Edits to a minibinder against the chemotaxin 1 BRICHOS domain

The target was the BRICHOS domain of human leukocyte cell-derived chemotaxin 1.

Target sequence: GSGAEEAIAVNDFQNGITGIRFAGGEKCYIKAQVKARIPEVGAVTKQSISSKLEGKIMPVKYEENSLIWVAVDQPVKDNSFLSSKVLELCGDLPIFWL

Starting binder sequence: EIELILDEIIELLGKISESSREIGYELKEEISKAKSPKERVDIFSVFLEFIAEFKIFSGYEEYDKVYNILIELIKEYQ

Predicted structure:
Amino acid sequence: GSGAEEAIAVNDFQNGITGIRFAGGEKCYIKAQVKARIPEVGAVTKQSISSKLEGKIMPVKYEENSLIWVAVDQPVKDNSFLSSKVLELCGDLPIFWL
Amino acid sequence: EIELILDEIIELLGKISESSREIGYELKEEISKAKSPKERVDIFSVFLEFIAEFKIFSGYEEYDKVYNILIELIKEYQ
């Protein structure tokens, strides 16, 4: 198995946060999700589909250096707002807002 | 037809990776089970949210193309 994915992203749709961790990187990044105006989705449909999509590894071409220029330069000090899935992704790495 | 558009999405995602192609097959399967136009819009909307979060950071223009296709589908079925 090749290392086709250069980063792993985890979505927390409940709290509207995406976590991103680069393979071999020393930082974990988080961003607020874009809240586009779209039709209200039925809760059962959203939950069913979200569970199928949750945790899927999606490849990115993104180089970590390009994120350094947009990320907040001080790490998050209080991570209690993050879901367990985002915290698990980040592990012991410092967490930076994009 | 909607089948042809869904096949185009599968093809675009397949250019990125097989795991991305499987997202396209999931969409097609969910659409095949939809029983109303509202259910179709709901399905398209959830997949649009998923794609939107990746297109900014992925670097693959295929995600942008899929995003635009989903937007048009949602507009057509509202």

All structures and binding outcomes described here were predicted computationally, and none was measured in an experiment.

1. The first step combined S19Y, Y60W and Y63F, and the prediction placed it about level with the starting design. Binder Tyr19 hydrogen-bonded to the backbone of target Leu53 and touched Lys56. In the binder's loop, Trp60 kept target Lys61 but gave up Pro59 and Val60, while Phe63 in helix 4 lost target Met58. The binder shifted, and gains may have offset losses. The starting design remained the current lead.

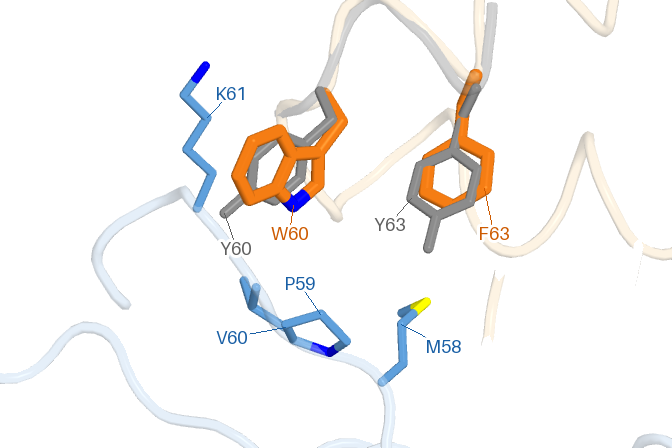
Y60W and Y63F beside target Met58, Pro59, Val60 and Lys61, with old side chains in gray, new ones in orange and target residues in blue. The close-ups each come from a single predicted structure, whose polar contacts are dashed; the description keeps to bonds found in a majority of the models.

2. E30Y, F57W and Y60F made no appreciable difference to the prediction and were dropped. In helix 2, binder Tyr30 exchanged a salt bridge to target Lys52 for hydrogen bonding with Ser48. Binder Trp57 left target Ile20, Leu67 and Leu98 for Trp69 and Tyr62. Binder Phe60 covered the same target stretch as tyrosine, Pro59 to Lys61, suggesting that the ring sufficed for that packing.

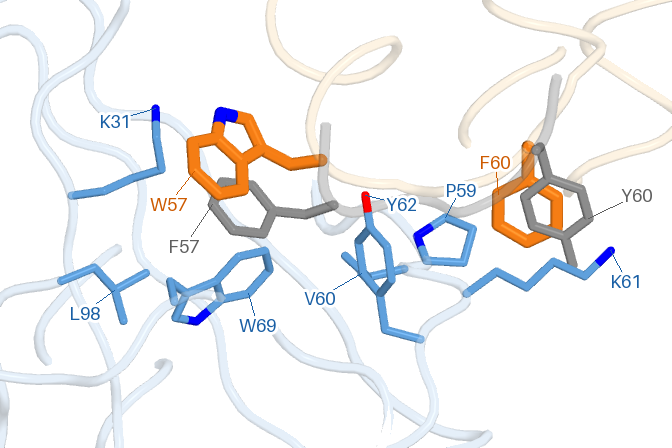
F57W and Y60F with target Lys31, Pro59 to Tyr62, Trp69 and Leu98.

3. With E49Q, F50Y and E53N, all in helix 3, the design roughly tied with the current lead and was not kept. Replacing the glutamates removed salt bridges to target Lys46 and Lys31. The neutral amides may have compensated, since binder Gln49 hydrogen-bonded to the target backbone at Val34 and Ala36, and binder Asn53 preserved the bond to Val34. Binder Tyr50 added contact with target Phe13.

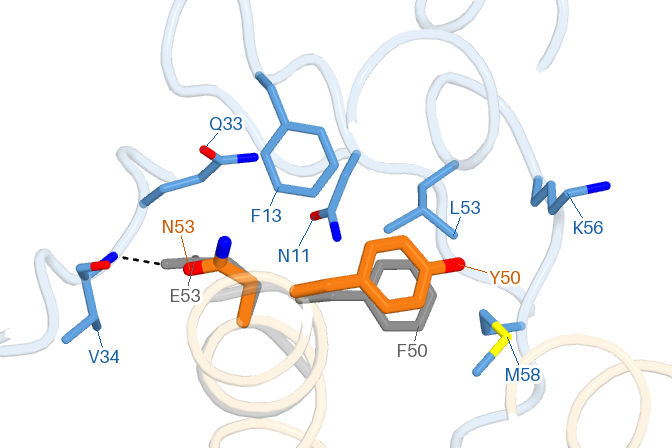
E53N and F50Y with target Phe13, Gln33, Val34, Leu53 and Met58.

4. E26L, E49Q and F57I came out ahead in the prediction and were carried forward. Binder Glu26 had only grazed target Lys52, whereas Leu26 lay against both Lys52 and Leu53, plausibly extending the nonpolar face of helix 2. Binder Gln49 kept target Ile38 without the Lys46 salt bridge. Binder Ile57 retained target Ile20 but lost Lys31, Leu67 and Leu98. The gain could not be assigned to any one edit.

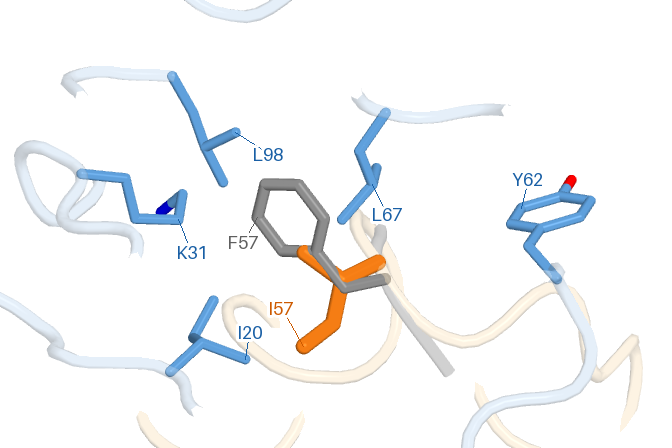
F57I with target Ile20, Lys31, Tyr62, Leu67 and Leu98.

5. Q49L and Y60W left the prediction essentially unchanged, so the current lead stood. Binder Leu49 met target Ile38 as glutamine had, and its greater hydrophobicity brought no new partner. Binder Trp60 again packed less widely than tyrosine, keeping target Lys61, although this time it hydrogen-bonded to the Pro59 backbone.

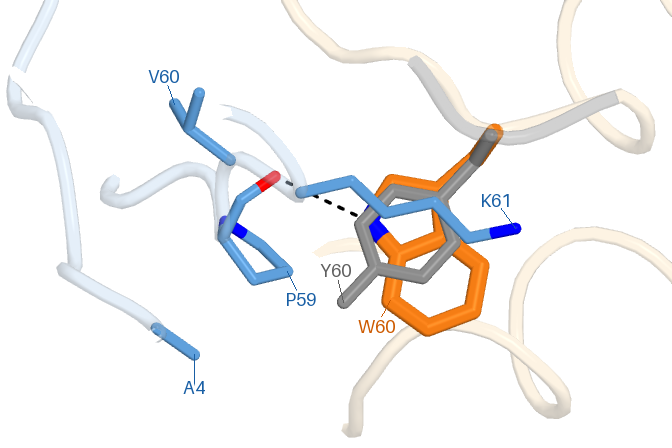
Y60W with target Ala4, Pro59, Val60 and Lys61.

6. The combination of E18K, L48I and E53N finished about even and was set aside. Binder position 18 made no lasting target contact with either charge, and position 48 only brushed target Ile38 as either isomer. Binder Asn53 replaced the salt bridge to target Lys31 with hydrogen bonds to Lys31 and Thr18, apparently a comparable polar arrangement.

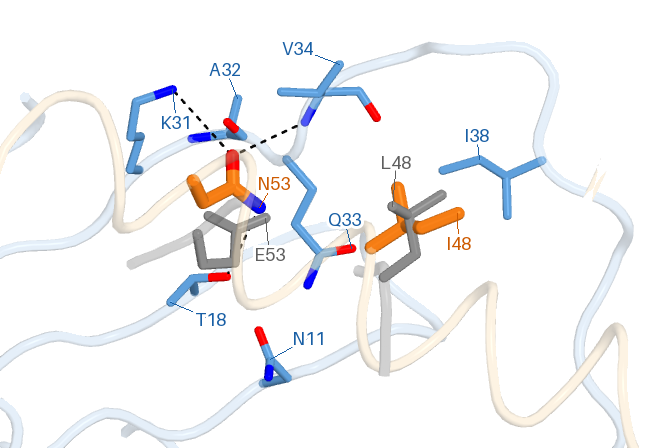
E53N and L48I with target Thr18, Lys31, Gln33, Val34 and Ile38.

7. D42K and Q49E came out neither ahead nor behind and were not retained. Early in helix 3, binder Asp42 had fitted against target Val41 and Thr45 and hydrogen-bonded to the Gly42 backbone, but the longer lysine hardly reached Val41. Binder Glu49 restored the salt bridge to target Lys46, which may have balanced that loss.

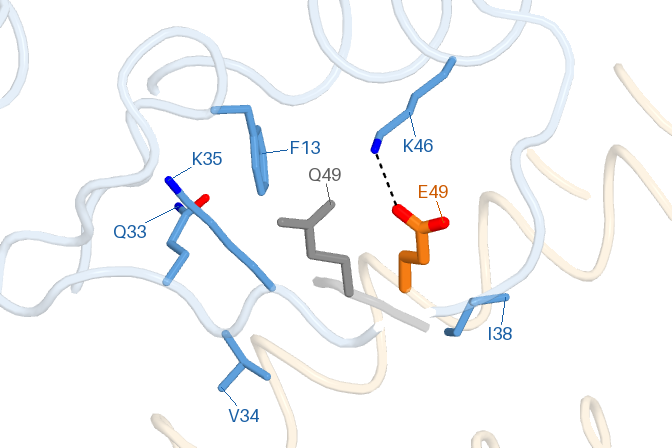
Q49E with target Val34, Ile38 and Lys46.

8. S19L, I23W and F54L put the design behind in the prediction and were discarded. Binder Leu19, lacking a hydroxyl, lost serine's hydrogen bond to the backbone of target Ile57. Binder Trp23 lost target Lys56, and binder Leu54 lost target Ala9. The salt bridge from binder Glu30 to target Lys52 also disappeared, so added bulk may have disturbed the seating of helix 2.

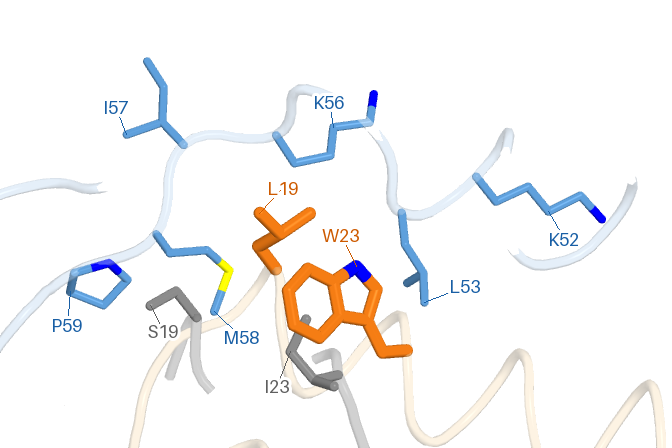
I23W and S19L with target Lys52, Leu53, Lys56, Ile57 and Met58.

9. I43V, E53N and G59K moved ahead in the prediction, and this design became the current lead. Binder Val43 preserved contact with target Ile49, while binder Asn53 left target Lys31 and hydrogen-bonded to Asn11. In the loop, where glycine had made little contact, binder Lys59 paired its backbone with that of target Lys61 and formed a salt bridge to Glu63. That charge match was a plausible contributor, though it was not tested alone.

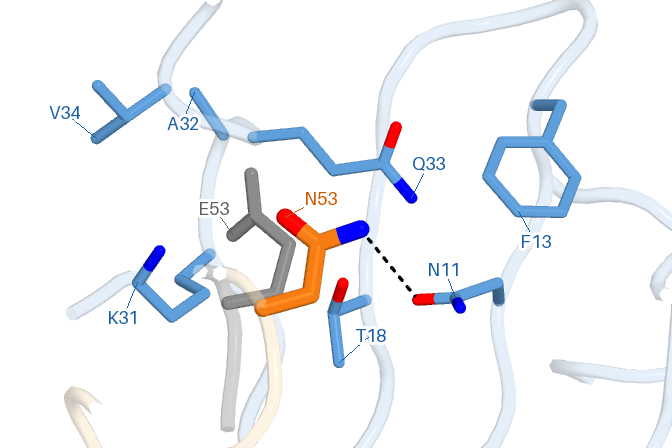
E53N with target Asn11, Lys31, Gln33 and Val34.

10. N53Y and S58Y fell behind the current lead. Both tyrosines found partners: binder Tyr53 hydrogen-bonded to target Thr18, and binder Tyr58 reached target Ala9, Asn11 and Met58. However, the binder moved, and its Ile16, Ile23 and Leu26 lost target Pro59, Met58 and Leu53, respectively. Accommodating the large rings seemed to cost nonpolar packing elsewhere.

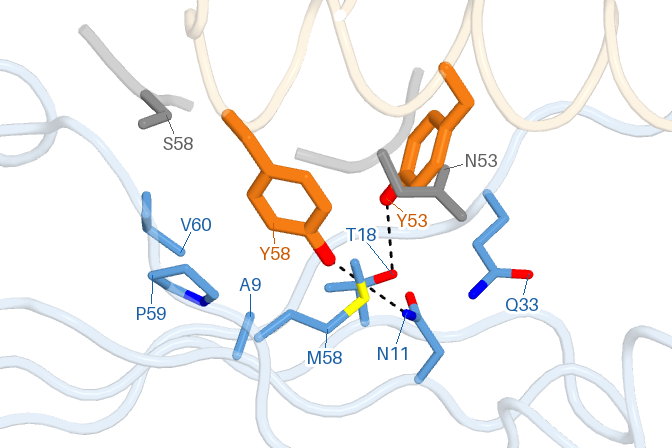
S58Y and N53Y with target Ala9, Asn11, Thr18, Gln33 and Met58.

11. After L26M, D42K and N53E, the design came out behind in the prediction. Binder Met26 kept leucine's partners. Binder Lys42 touched target Glu40 but surrendered aspartate's contacts with Val41, Gly42 and Thr45, and binder Glu53 traded target Asn11 for the Lys31 salt bridge. Either exchange of a short polar side chain for a longer one could have contributed.

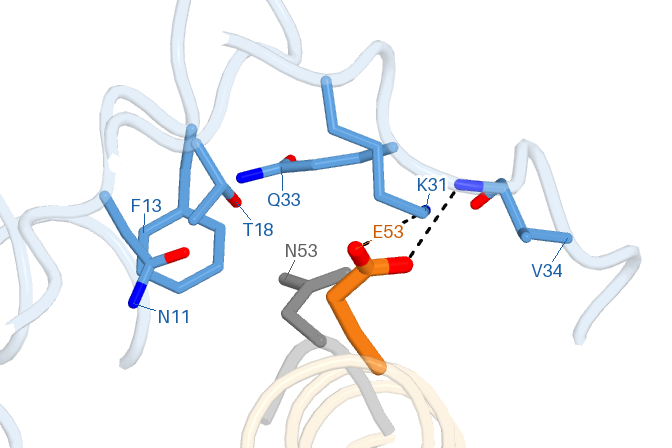
N53E with target Asn11, Lys31, Gln33 and Val34.

12. S19Y, E30V and S58M also trailed the current lead. The binder could not be placed on the target with confidence, so no new contacts could explain the result. The edits removed the charge that paired binder Glu30 with target Lys52, along with the small binder Ser58, which had fitted beside target Val60 and bonded to the Lys61 backbone.

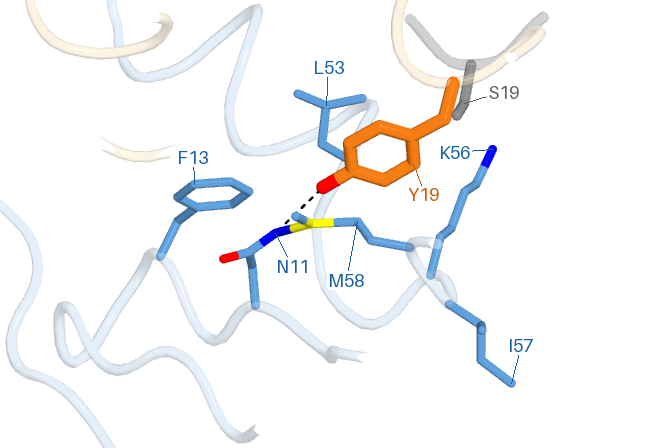
S19Y, with the old binder laid onto the new pose, and target Asn11, Phe13, Leu53, Lys56 and Met58.

13. For E30F, N53E and K59G, the prediction was about level, and the current lead was retained. Binder Phe30 lost the salt bridge to target Lys52 but spread across Ser48, Ile49 and Lys52. Binder Gly59 could not pair with target Glu63, while binder Glu53 regained target Lys31. Reversing two edits from step 9 was thus tolerated here, perhaps because the ring's packing compensated.

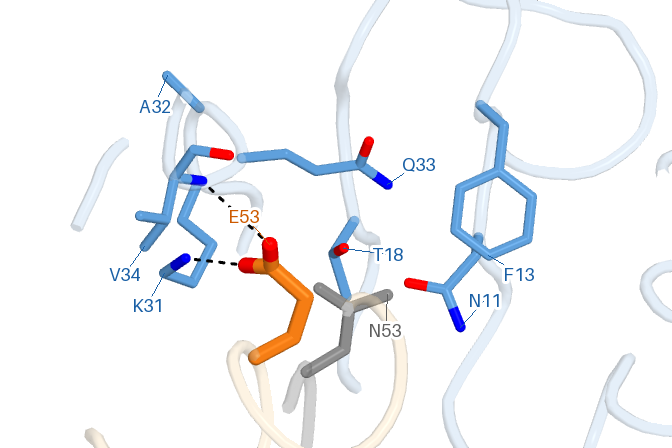
N53E with target Asn11, Phe13 and Lys31 to Val34.

14. E30H and K59S roughly matched the current lead and were not adopted. Binder His30 rested against target Ile49 and Lys52, and binder Ser59 kept the backbone pairing with target Lys61 while also bonding to it through the hydroxyl. The salt bridges to target Lys52 and Glu63 were gone, suggesting that other contacts could substitute for them.

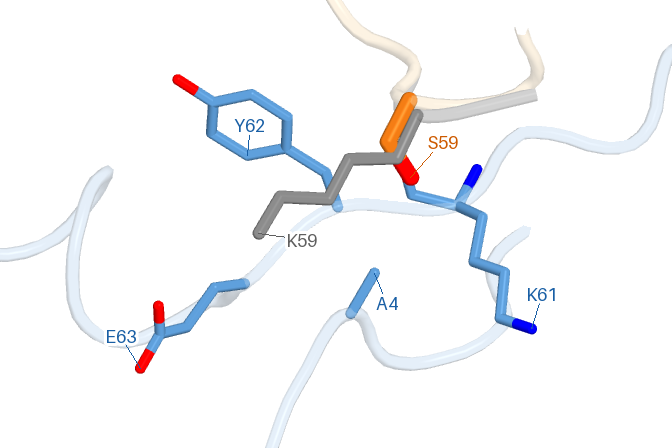
K59S with target Ala4, Lys61, Tyr62 and Glu63.

15. D7N, L48I and N53E came out behind in the prediction. Binder position 7, in helix 1, stayed clear of the target, and binder Ile48 kept target Ile38. The clearest change was at binder Glu53, which again exchanged target Asn11 for Lys31. Hydrogen bonds from binder Asp42 to target Gly42 and from binder Tyr60 to target Glu6 also lapsed. This hinted at a preference for asparagine in this background, without isolating it.

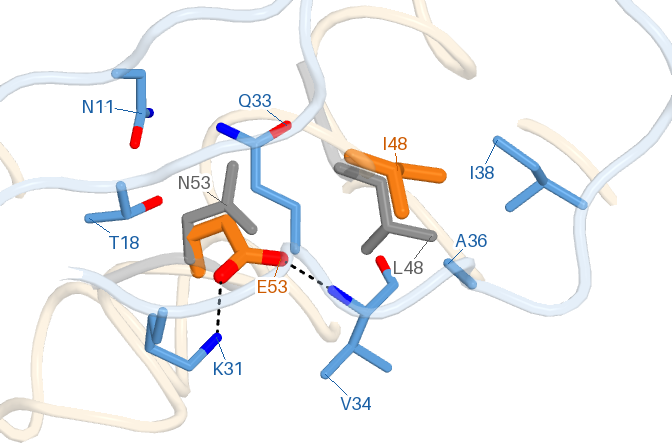
N53E and L48I with target Asn11, Lys31, Gln33, Val34 and Ile38.

16. With K38W, V43G and N53H, the design dropped behind the current lead. Binder Trp38 lost lysine's hydrogen bond to the backbone of target Glu40, and binder Gly43 had no side chain to cover target Ile49. Glycine also tends to destabilize helices. Because binder His53 still engaged target Asn11 and Gln33, the losses early in helix 3 seemed the likelier cause.

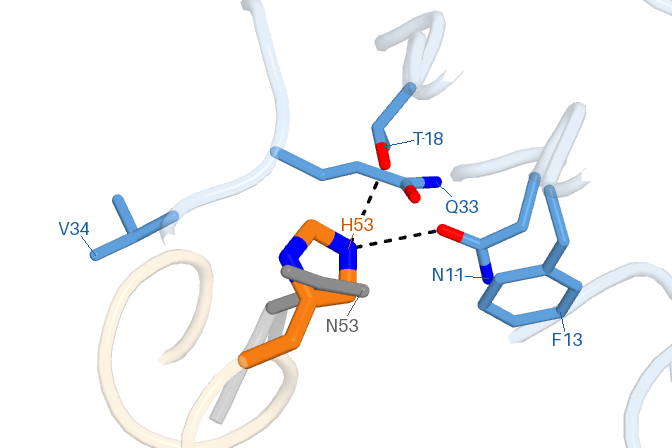
N53H with target Asn11, Thr18, Gln33 and Val34.

17. F54L and I57E came out ahead in the prediction, and both entered the current lead. At the end of helix 3, binder Ile57 had touched target Ile20, Lys31 and Val60. Glu57 instead formed a salt bridge with target Lys31 and hydrogen-bonded to Tyr62 through both side chain and backbone. Binder Leu54 kept only target Met58, releasing Ala9, Asn11 and Val60. The polar contacts offered a likely explanation, although the smaller leucine may have helped them form.

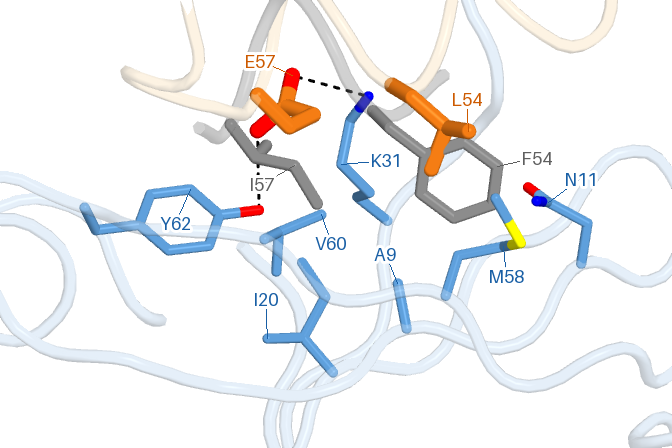
I57E and F54L with target Ile20, Lys31, Met58, Val60 and Tyr62.

18. I2V, L54F and E57I ended behind in the prediction. Binder position 2 lay off the interface, and the other edits reversed step 17. Binder Phe54 and Ile57 recovered their earlier packing, but the salt bridge to target Lys31 and the bonds to Tyr62 vanished. This supported binder Leu54 and Glu57 as a pair without separating their contributions.

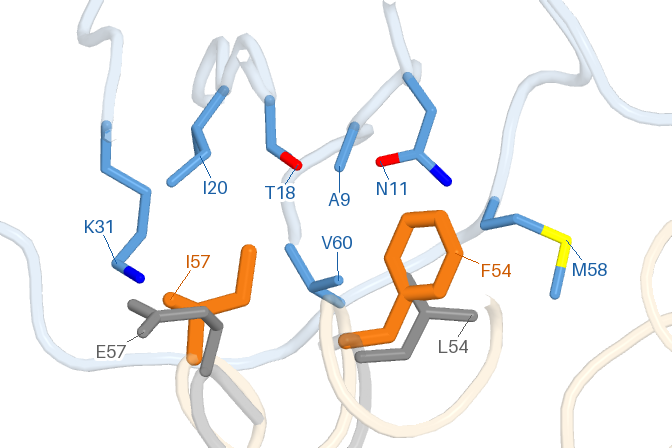
E57I and L54F with target Ala9, Asn11, Ile20, Lys31, Met58 and Val60.

19. E30Q, E57D and S58E left the design behind the current lead. Neutral binder Gln30 lost the salt bridge to target Lys52. Binder Asp57, a methylene shorter than glutamate, still touched target Tyr62 but no longer bonded to it or to Lys31. Binder Glu58 brought a negative charge near target Glu63, and binder Lys59 lost its backbone pairing with target Lys61. Insufficient reach and charge repulsion were both plausible causes.

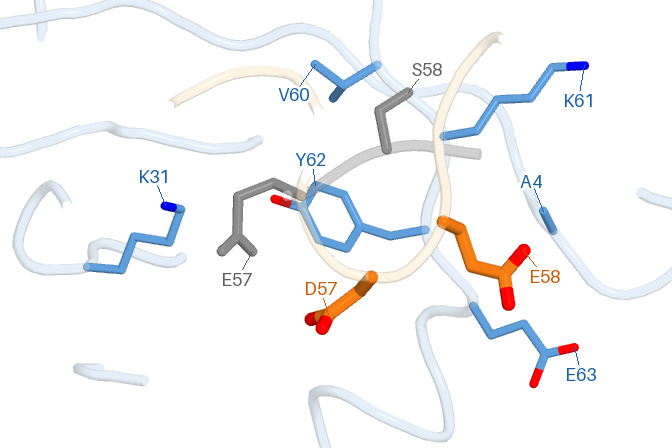
S58E and E57D with target Lys31, Lys61, Tyr62 and Glu63.

The design from step 17 was the best overall, differing from the start by E26L, I43V, E49Q, E53N, F54L, F57E and G59K. It came out far ahead of the starting design in the prediction, with moderate confidence in its modelled interface.

Final binder sequence: EIELILDEIIELLGKISESSREIGYLLKEEISKAKSPKERVDVFSVFLQFIANLKIESKYEEYDKVYNILIELIKEYQ

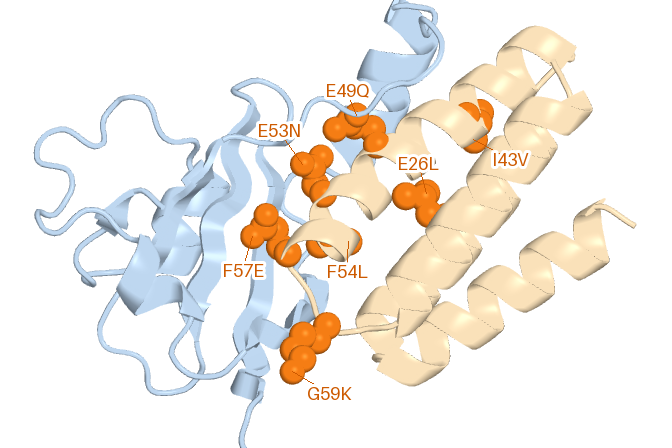
The whole final complex, with the target in pale blue, the binder in pale orange and side chains that differ from the start as orange spheres.

The predictions favored a nonpolar face over target Ile49, Leu53 and Met58, supplied by binder Ile23, Leu26, Val43, Val46, Phe47, Phe50 and Leu54, with an aromatic ring at binder position 60 along target Pro59 to Lys61. Around that face, they favored polar side chains able to bond to exposed target backbone: binder Lys38 and Asp42 at target Glu40 and Gly42, and binder Gln49 and Asn53 around target Val34. At binder position 57, glutamate, introduced together with Leu54, had the charge and length to engage target Lys31 and Tyr62. A small binder Ser58 and backbone pairing from position 59 held the loop along target Lys61, while the salt bridges from binder positions 30 and 59 appeared replaceable.

Because the edits came in groups, the features to avoid remained inferences. The predictions disfavored designs with tryptophan at binder position 23 or 38, glycine at 43, tyrosine at 53, the shorter aspartate at 57, or a bulky or acidic side chain at 58.